Q: The target is glycine cleavage system H protein: MEKDLKFTTSHEWVRDNGDGTVTVGISDHAQGLLGDVVFVDLPEVDDEVTTGEGFSLVESVKAASDIYSPVTGVIVEINEELEDSPELVNEEPYESGWIARIKLSDSSELESLIPSDTYLESLDEE

The starting nanobody, numbered sequentially, is: QVQLQESGGGLVQAGGSLRLSCAASGSIDGISYADWDRQAPGKQRELVATITSSGSTNYADSVKGRFTISRDNAKNTVYLQMNSLKPEDTAVYYCNAIIILEGSKRKLYWGQGTQVTVSS

Co-folded model of the target and the binder:
């Protein structure tokens, strides 16, 4: 897991791409809780999203879970590979399993996200 | 091939005005979302203004009331009207836009940037 990632309490991760965009996916912990992912309901490019808003959905053989946006902005790219290969969410949650890329409306929102070391410590307390 | 080209930058005295243009060229069906970023020397890139496909606009606090983003869909061009310019507005200004490509695919593009210099 990349040390520079930020997290939400609902187990989304955020990578700051350094160009005003971020990449978003679900954590390794989240994919483990879900089990085998069989479908991802991807958002569309141009969708407007707000922090805390459900914008995508992941379905596994056991459950379905909303994916909540960690930031406010506009969807600028989606991972279309997940249409044919949703298991990438399980296999490579921080790499090929990414969900969407968002152009930030307010970059200060990144400061409110959970640093990776703090996130990992929170999982150990469970 | 799709390109975004900024123009309209230059040197202006404080209190002056400039109008930036961002023209999309190539085989495109239109522009959807667009924004302007700026980057001053030694600083991080800053979002200045956005315009959505529905026409909704947002501005950074530092430029509210002075800058206006707009677009002309017939010309596939996005504008930034900059009034009451301050030395702090000196930066390279970049246009970014989601372009609607032939076949209805949408993709984000970045321009090359245009220099704005505001002298005191």
């Amino acid at each position: 897991m990349e040390k520079d990632l930020k997290f939400t309490t609902s187990h989304e991760w955020v990578r700051d791409n350094g160009d005003g965009t971020v990449t978003v996916g679900i954590s390794d912990h989240a994919q483990g809780l879900l089990g085998d992912v069989v479908f991802v309901d991807l958002p569309e490019v141009d969708d407007e999203v707000t922090t805390g808003e459900g914008f995508s959905l992941v379905e596994s053989v056991k459950a379905a879970s909303d994916i909540y946006s960690p930031v406010t902005g506009v969807i600028v790219e989606i991972n279309e590979e997940l249409e044919d290969s949703p298991e990438l969410v399980n296999e490579e949650p921080y790499e090929s399993g990414w969900i969407a890329r968002i152009k930030l409306s307010d970059s200060s929102e990144l400061e409110s996200l959970i640093p990776s070391d703090t996130y990992l410590e929170s999982l150990d307390e469970e | 091939q799709v390109q975004l080209q900024e123009s309209g930058g230059g040197l202006v005295q404080a209190g002056g005005s400039l109008r930036l243009s961002c023209a999309a060229s190539g085989s495109i069906d239109g522009i959807s979302y667009a924004d302007w970023d700026r980057q001053a020397p030694g600083k991080q890139r800053e979002l200045v203004a956005t315009i959505t496909s529905s026409g909704s606009t947002n501005y950074a606090d530092s430029v509210k009331g002075r800058f206006t983003i707009s677009r002309d869909n017939a010309k596939n061009t996005v504008y930034l009207q900059m009034n009451s310019l301050k030395p702090e507005d000196t930066a390279v200004y970049y246009c970014n836009a989601i372009i609607i490509l032939e076949g209805s695919k949408r993709k984000l593009y970045w321009g090359q940037g245009t220099q704005v210099t505001v002298s005191s």

All structures and binding effects here come from prediction rather than measurement.

What does the first step, D35→E/L108→P in the nanobody's CDR1 and CDR3, do?

A: It is expected to reduce affinity sharply. D35 formed a salt bridge with target K103 and L108 rested against target V76, but the variant has no reliable placement. A longer acid might misalign the bridge, or proline might distort the loop.

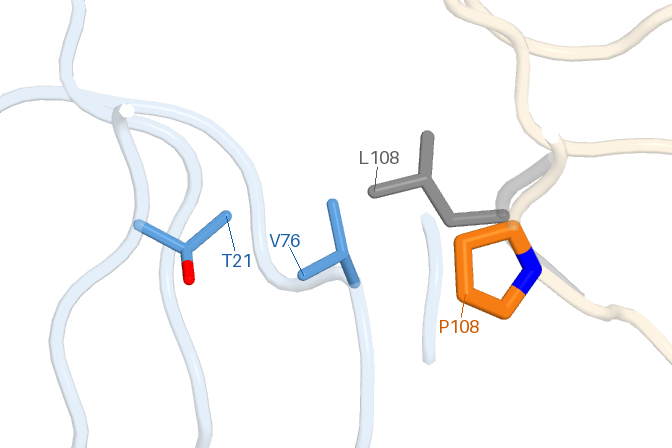
L108→P on the earlier pose near target T21 and V76, with the old side chain gray, the new one orange and target residues blue. Dashes in these pictures mark polar contacts in a single prediction; a bond that most other predictions lack is treated as absent in the text.

Q: What about Y33→D/S54→R, in CDR1 and CDR2?

A: The modelled interaction gets much weaker, with no trustworthy pose. Y33 lay against target V74, while S54 had no stable contact. Aspartate may suit that nonpolar spot badly, though the two mutations can't be separated.

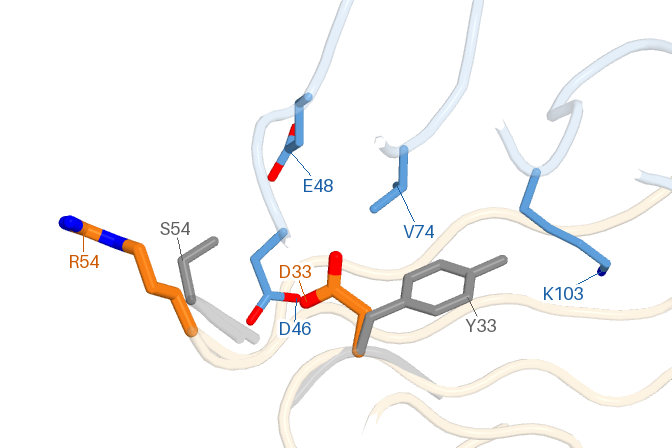
Y33→D/S54→R on the earlier pose, with target D46, E48, V74 and K103.

Q: And E102→R alone, in CDR3?

A: This is a far poorer predicted binder. E102 had no lasting contact with the target and the variant's placement is uncertain, so contacts don't explain the loss.

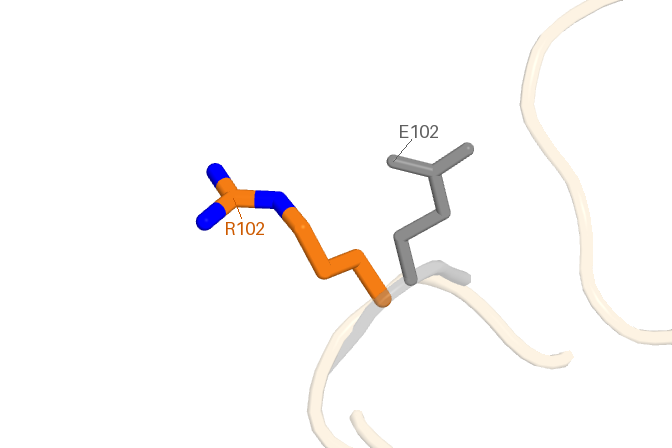
E102→R on the earlier pose, with no target residue close enough to draw.

Q: How does D35→K fare?

A: Predicted affinity drops steeply, and no dependable pose emerges. Lysine replaces the salt-bridge partner of target K103 with a like charge, so repulsion is a plausible cause.

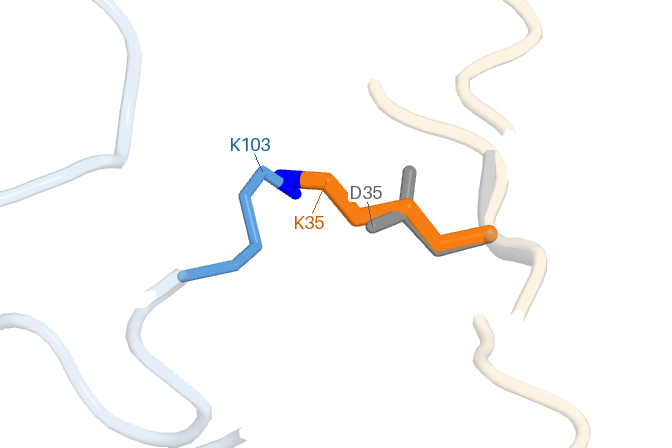
D35→K on the earlier pose, beside target K103.

Q: What happens with S54→R/R106→F, in CDR2 and CDR3?

A: The modelled interaction weakens greatly, leaving the pose unresolved. R106 lay against target V45 and paired with target D46, a charge pairing phenylalanine cannot supply. S54→R may also contribute, since it is never tested alone.

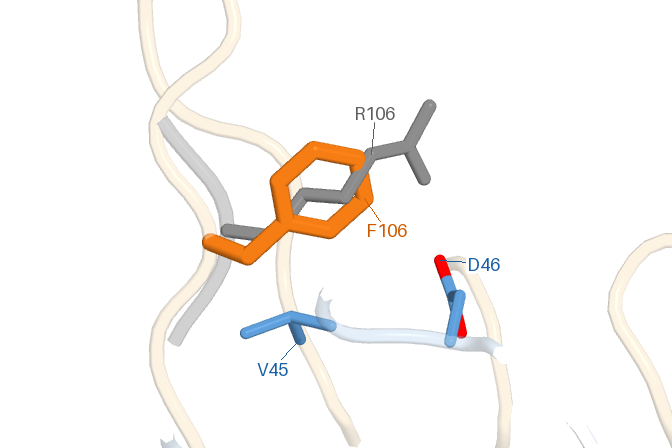
R106→F on the earlier pose, with target V45 and D46.

Q: What does T52→H do in CDR2?

A: It is expected to enhance affinity. Threonine only grazed target E48, whereas histidine sits against it, probably because the larger polar ring reaches farther. This becomes the running best.

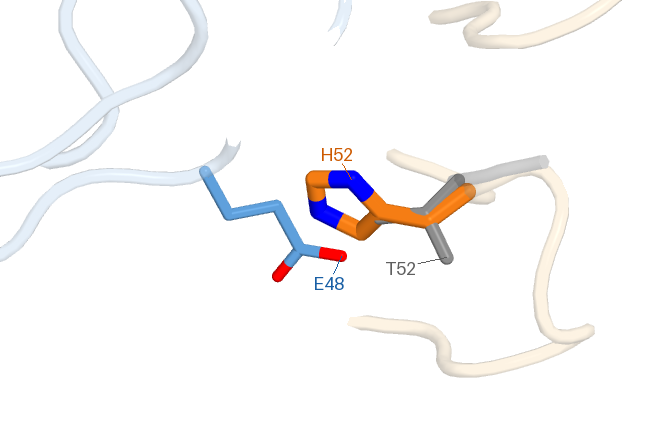
T52→H beside target E48.

Q: From there, what about D35→S/L108→Y?

A: That makes a poorer predicted binder. S35 loses the bridge to target K103, and the nanobody shifts: Y108 meets target F39, D41 and L57 instead of V76, and H52 leaves target E48. The new contacts apparently don't repay those losses.

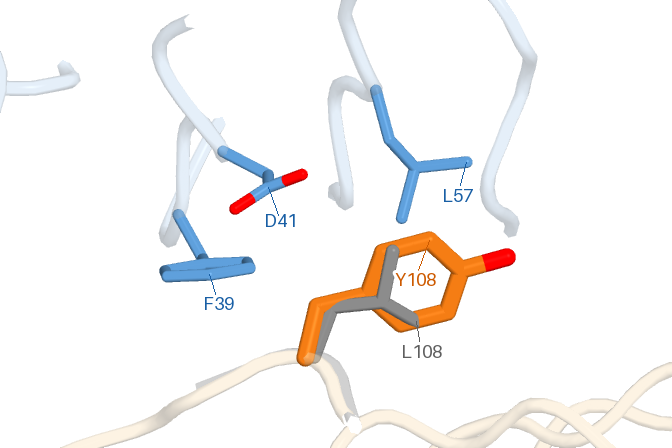
L108→Y with target F39, D41 and L57, the old binder laid onto the new pose.

Q: And S53→A/I98→M, in CDR2 and CDR3?

A: Expected affinity falls a long way, and the placement is unreliable. S53 just brushed target D46, but I98 nestled against target V45, D46 and V76. Flexible methionine may fill that space less well than branched isoleucine, though neither mutation is isolated.

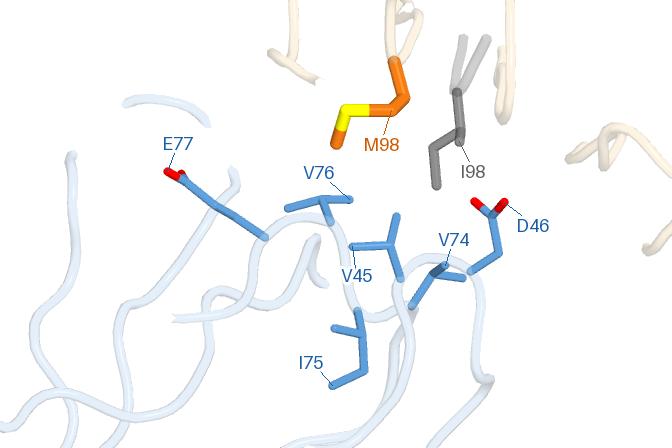
I98→M among target V45, D46, V74, I75, V76 and E77.

Q: How about S32→T/N96→F, in CDR1 and CDR3?

A: The result is a much poorer predicted binder, without a credible pose. S32 hydrogen-bonded to target D46, and N96 lightly touched target K103. Both replacements are bulkier, so either might crowd the interface.

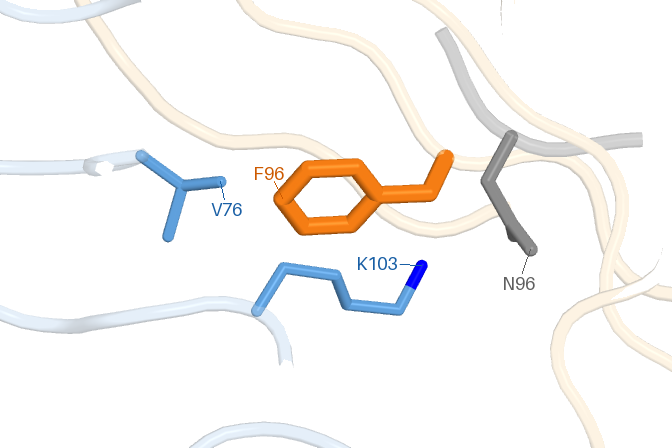
N96→F near target V76 and K103.

Q: What comes of S32→K/R106→N?

A: The modelled interaction gets far weaker. K32 lies against target V45 and D46 without serine's hydrogen bond, and N106 keeps V45 but loses the bridge to D46. The nanobody's I98 also leaves D46. H52 gains a hydrogen bond to D46 and D35 packs against target K103, but these seem insufficient.

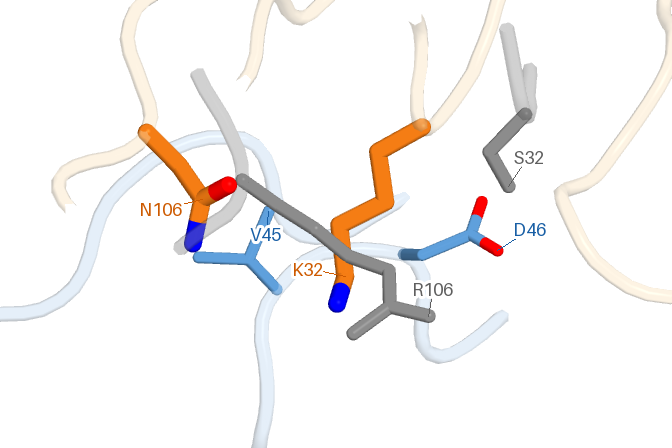
S32→K/R106→N with target V45 and D46.

Q: And S32→K by itself?

A: It too is expected to reduce affinity greatly, with no settled pose. Although target D46 is acidic, a positive charge here doesn't help. The position may need serine's short reach to make its hydrogen bond.

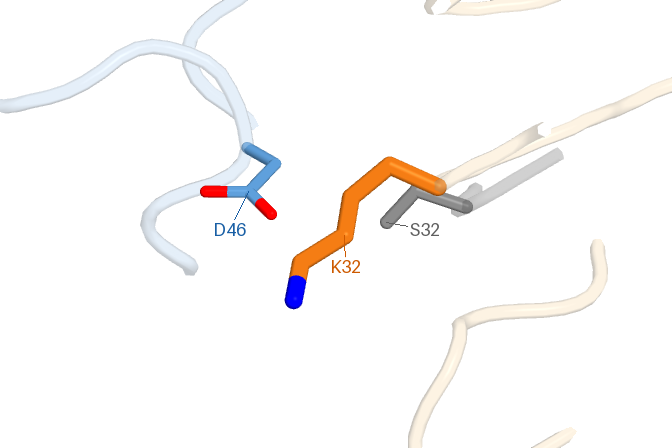
S32→K beside target D46.

Q: What about L108→S alone?

A: Predicted binding is much weaker, and the pose becomes uncertain. Small, polar serine probably cannot cover target V76 as leucine did, suggesting that this nonpolar contact matters.

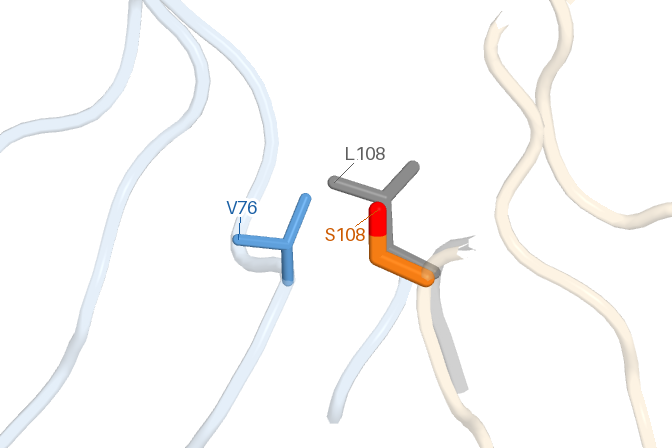
L108→S on the earlier pose, beside target V76.

Q: How does Y33→G/L108→H turn out?

A: It is a far poorer predicted binder. Neither new residue holds a contact, so the packing on target V74 and V76 goes. The nanobody shifts, and its I98 also leaves V76. Stripping nonpolar cover from both valines is a likely explanation.

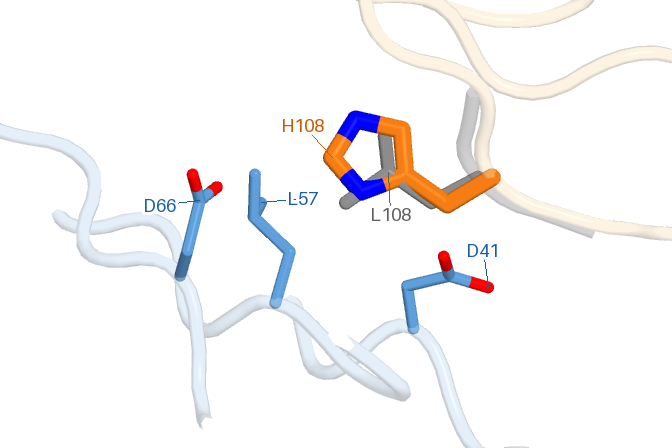
L108→H with target D41, L57 and D66, the old binder laid onto the new pose.

Q: What does Y33→R/R106→K do?

A: The modelled interaction gets stronger, making this the running best. R33 keeps the contact with target V74 and adds a salt bridge to target E48, as suits a long chain with a charged tip. K106 retains target V45 and the bridge to D46, and now packs against D46 too.

Elsewhere, the nanobody's Q44, R45 and N96 gain contacts with target S107, D19 and K103 respectively, while its H52 leaves E48 and its I98 leaves V76. Neither mutation can take sole credit.

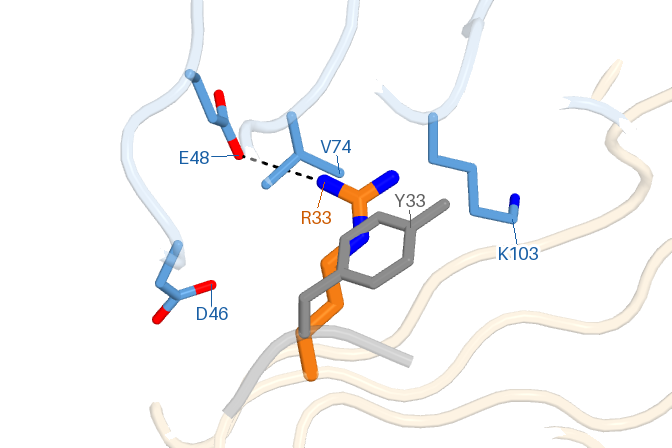
Y33→R with target D46, E48, V74 and K103.

Q: Building on that, what about D35→F/L108→F?

A: The pair is expected to enhance affinity and is carried forward. F35 gives up the salt bridge but still lies against target K103, plausibly along lysine's hydrocarbon stem. F108 covers target V76. The nanobody's R33 adds a salt bridge and a backbone hydrogen bond to target D46, and packs against E48. Its Q44 loses target S107, and its N96 and W110 lose packing on K103. The gain could come from either ring or from R33's new contacts.

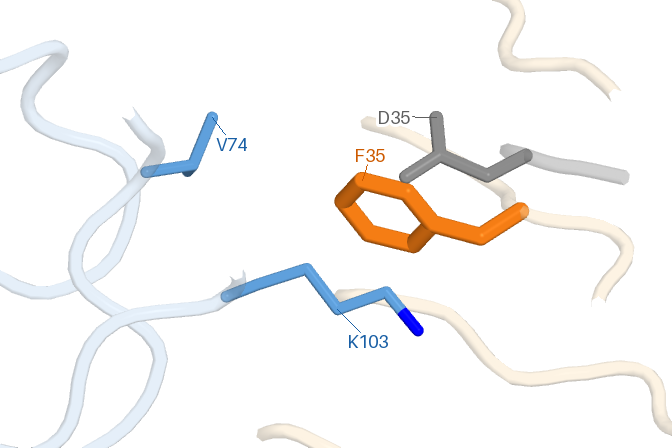
D35→F with target V74 and K103.

Q: And F35→L/F108→M?

A: Modelled affinity declines sharply, with no convincing pose. Both residues remain nonpolar, so that alone appears insufficient. The rings' size or shape may matter against target K103, V76 or both.

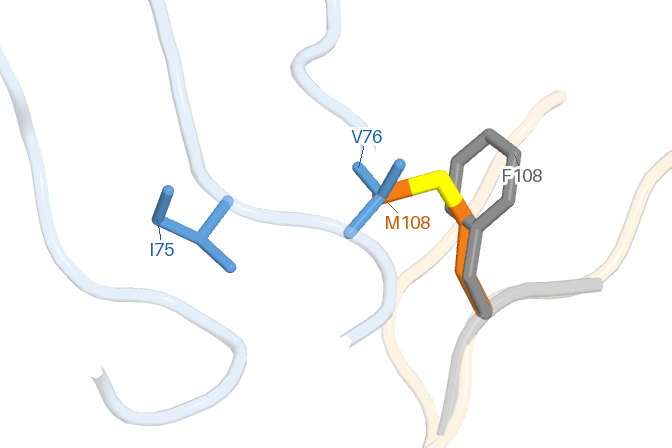
F108→M on the earlier pose, with target I75 and V76.

Q: What happens with F35→D/I98→S?

A: This is a much poorer predicted binder. D35 restores the bridge to target K103, but S98 touches only target D46, where isoleucine also reached V45 and V76. The nanobody's R33 loses its bonds to D46 and its packing on E48. New contacts from its Q44, H52 and W110, to target S107, E48 and V76 respectively, don't appear to compensate. Lost nonpolar packing is a likely factor, though neither mutation is isolated.

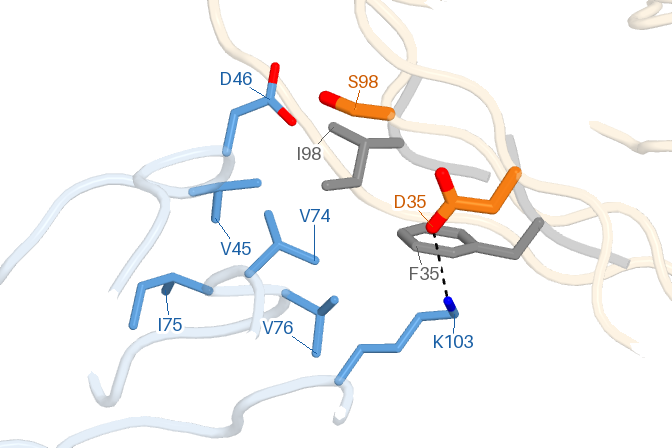
F35→D/I98→S with target V45, D46, V74, I75, V76 and K103.

Q: Which design is best overall?

A: The one carrying Y33→R/D35→F/T52→H/R106→K/L108→F is a far better predicted binder than the start, with a confidently modelled interface: QVQLQESGGGLVQAGGSLRLSCAASGSIDGISRAFWDRQAPGKQRELVATIHSSGSTNYADSVKGRFTISRDNAKNTVYLQMNSLKPEDTAVYYCNAIIILEGSKKKFYWGQGTQVTVSS

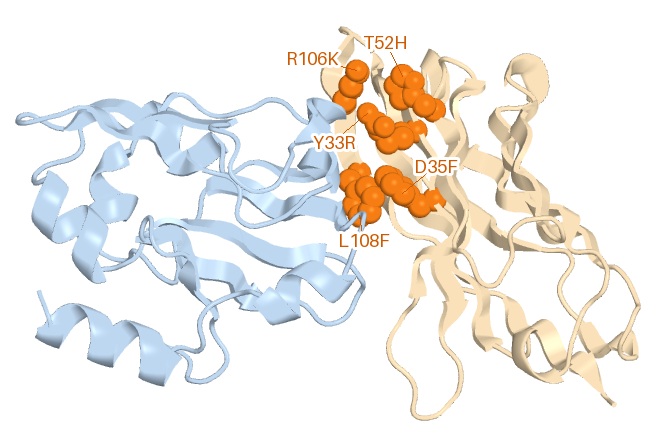
The final complex, with the target pale blue, the nanobody pale orange and the changed side chains as orange spheres.

Q: What does this target want from a binder?

A: The predictions favor nonpolar cover for its valines, flanked by complementary charges. Nanobody I98 covers target V45 and V76, F108 shares V76, and R33 lies across V74.

For the target's acidic D46 and E48, they favor long, positive side chains at nanobody positions 33 and 106, plus a small hydrogen-bonding serine at 32. Histidine at 52 helps in the model when introduced, though it keeps no steady contact in the final design.

Target K103 is met by nanobody F35's ring, D37's salt bridge and N96's hydrogen bond. At the edges, nanobody K105 pairs with target E80, and framework residues R45 and W110 rest on target D19, with W110 also reaching T21.

The predictions disfavor lysine at nanobody positions 32 or 35, serine at 108 and arginine at 102. With less certainty, since these mutations come in pairs, they also disfavor replacing I98, removing the charge at 106, putting aspartate or glycine at 33, and trading both phenylalanines for flexible nonpolar chains.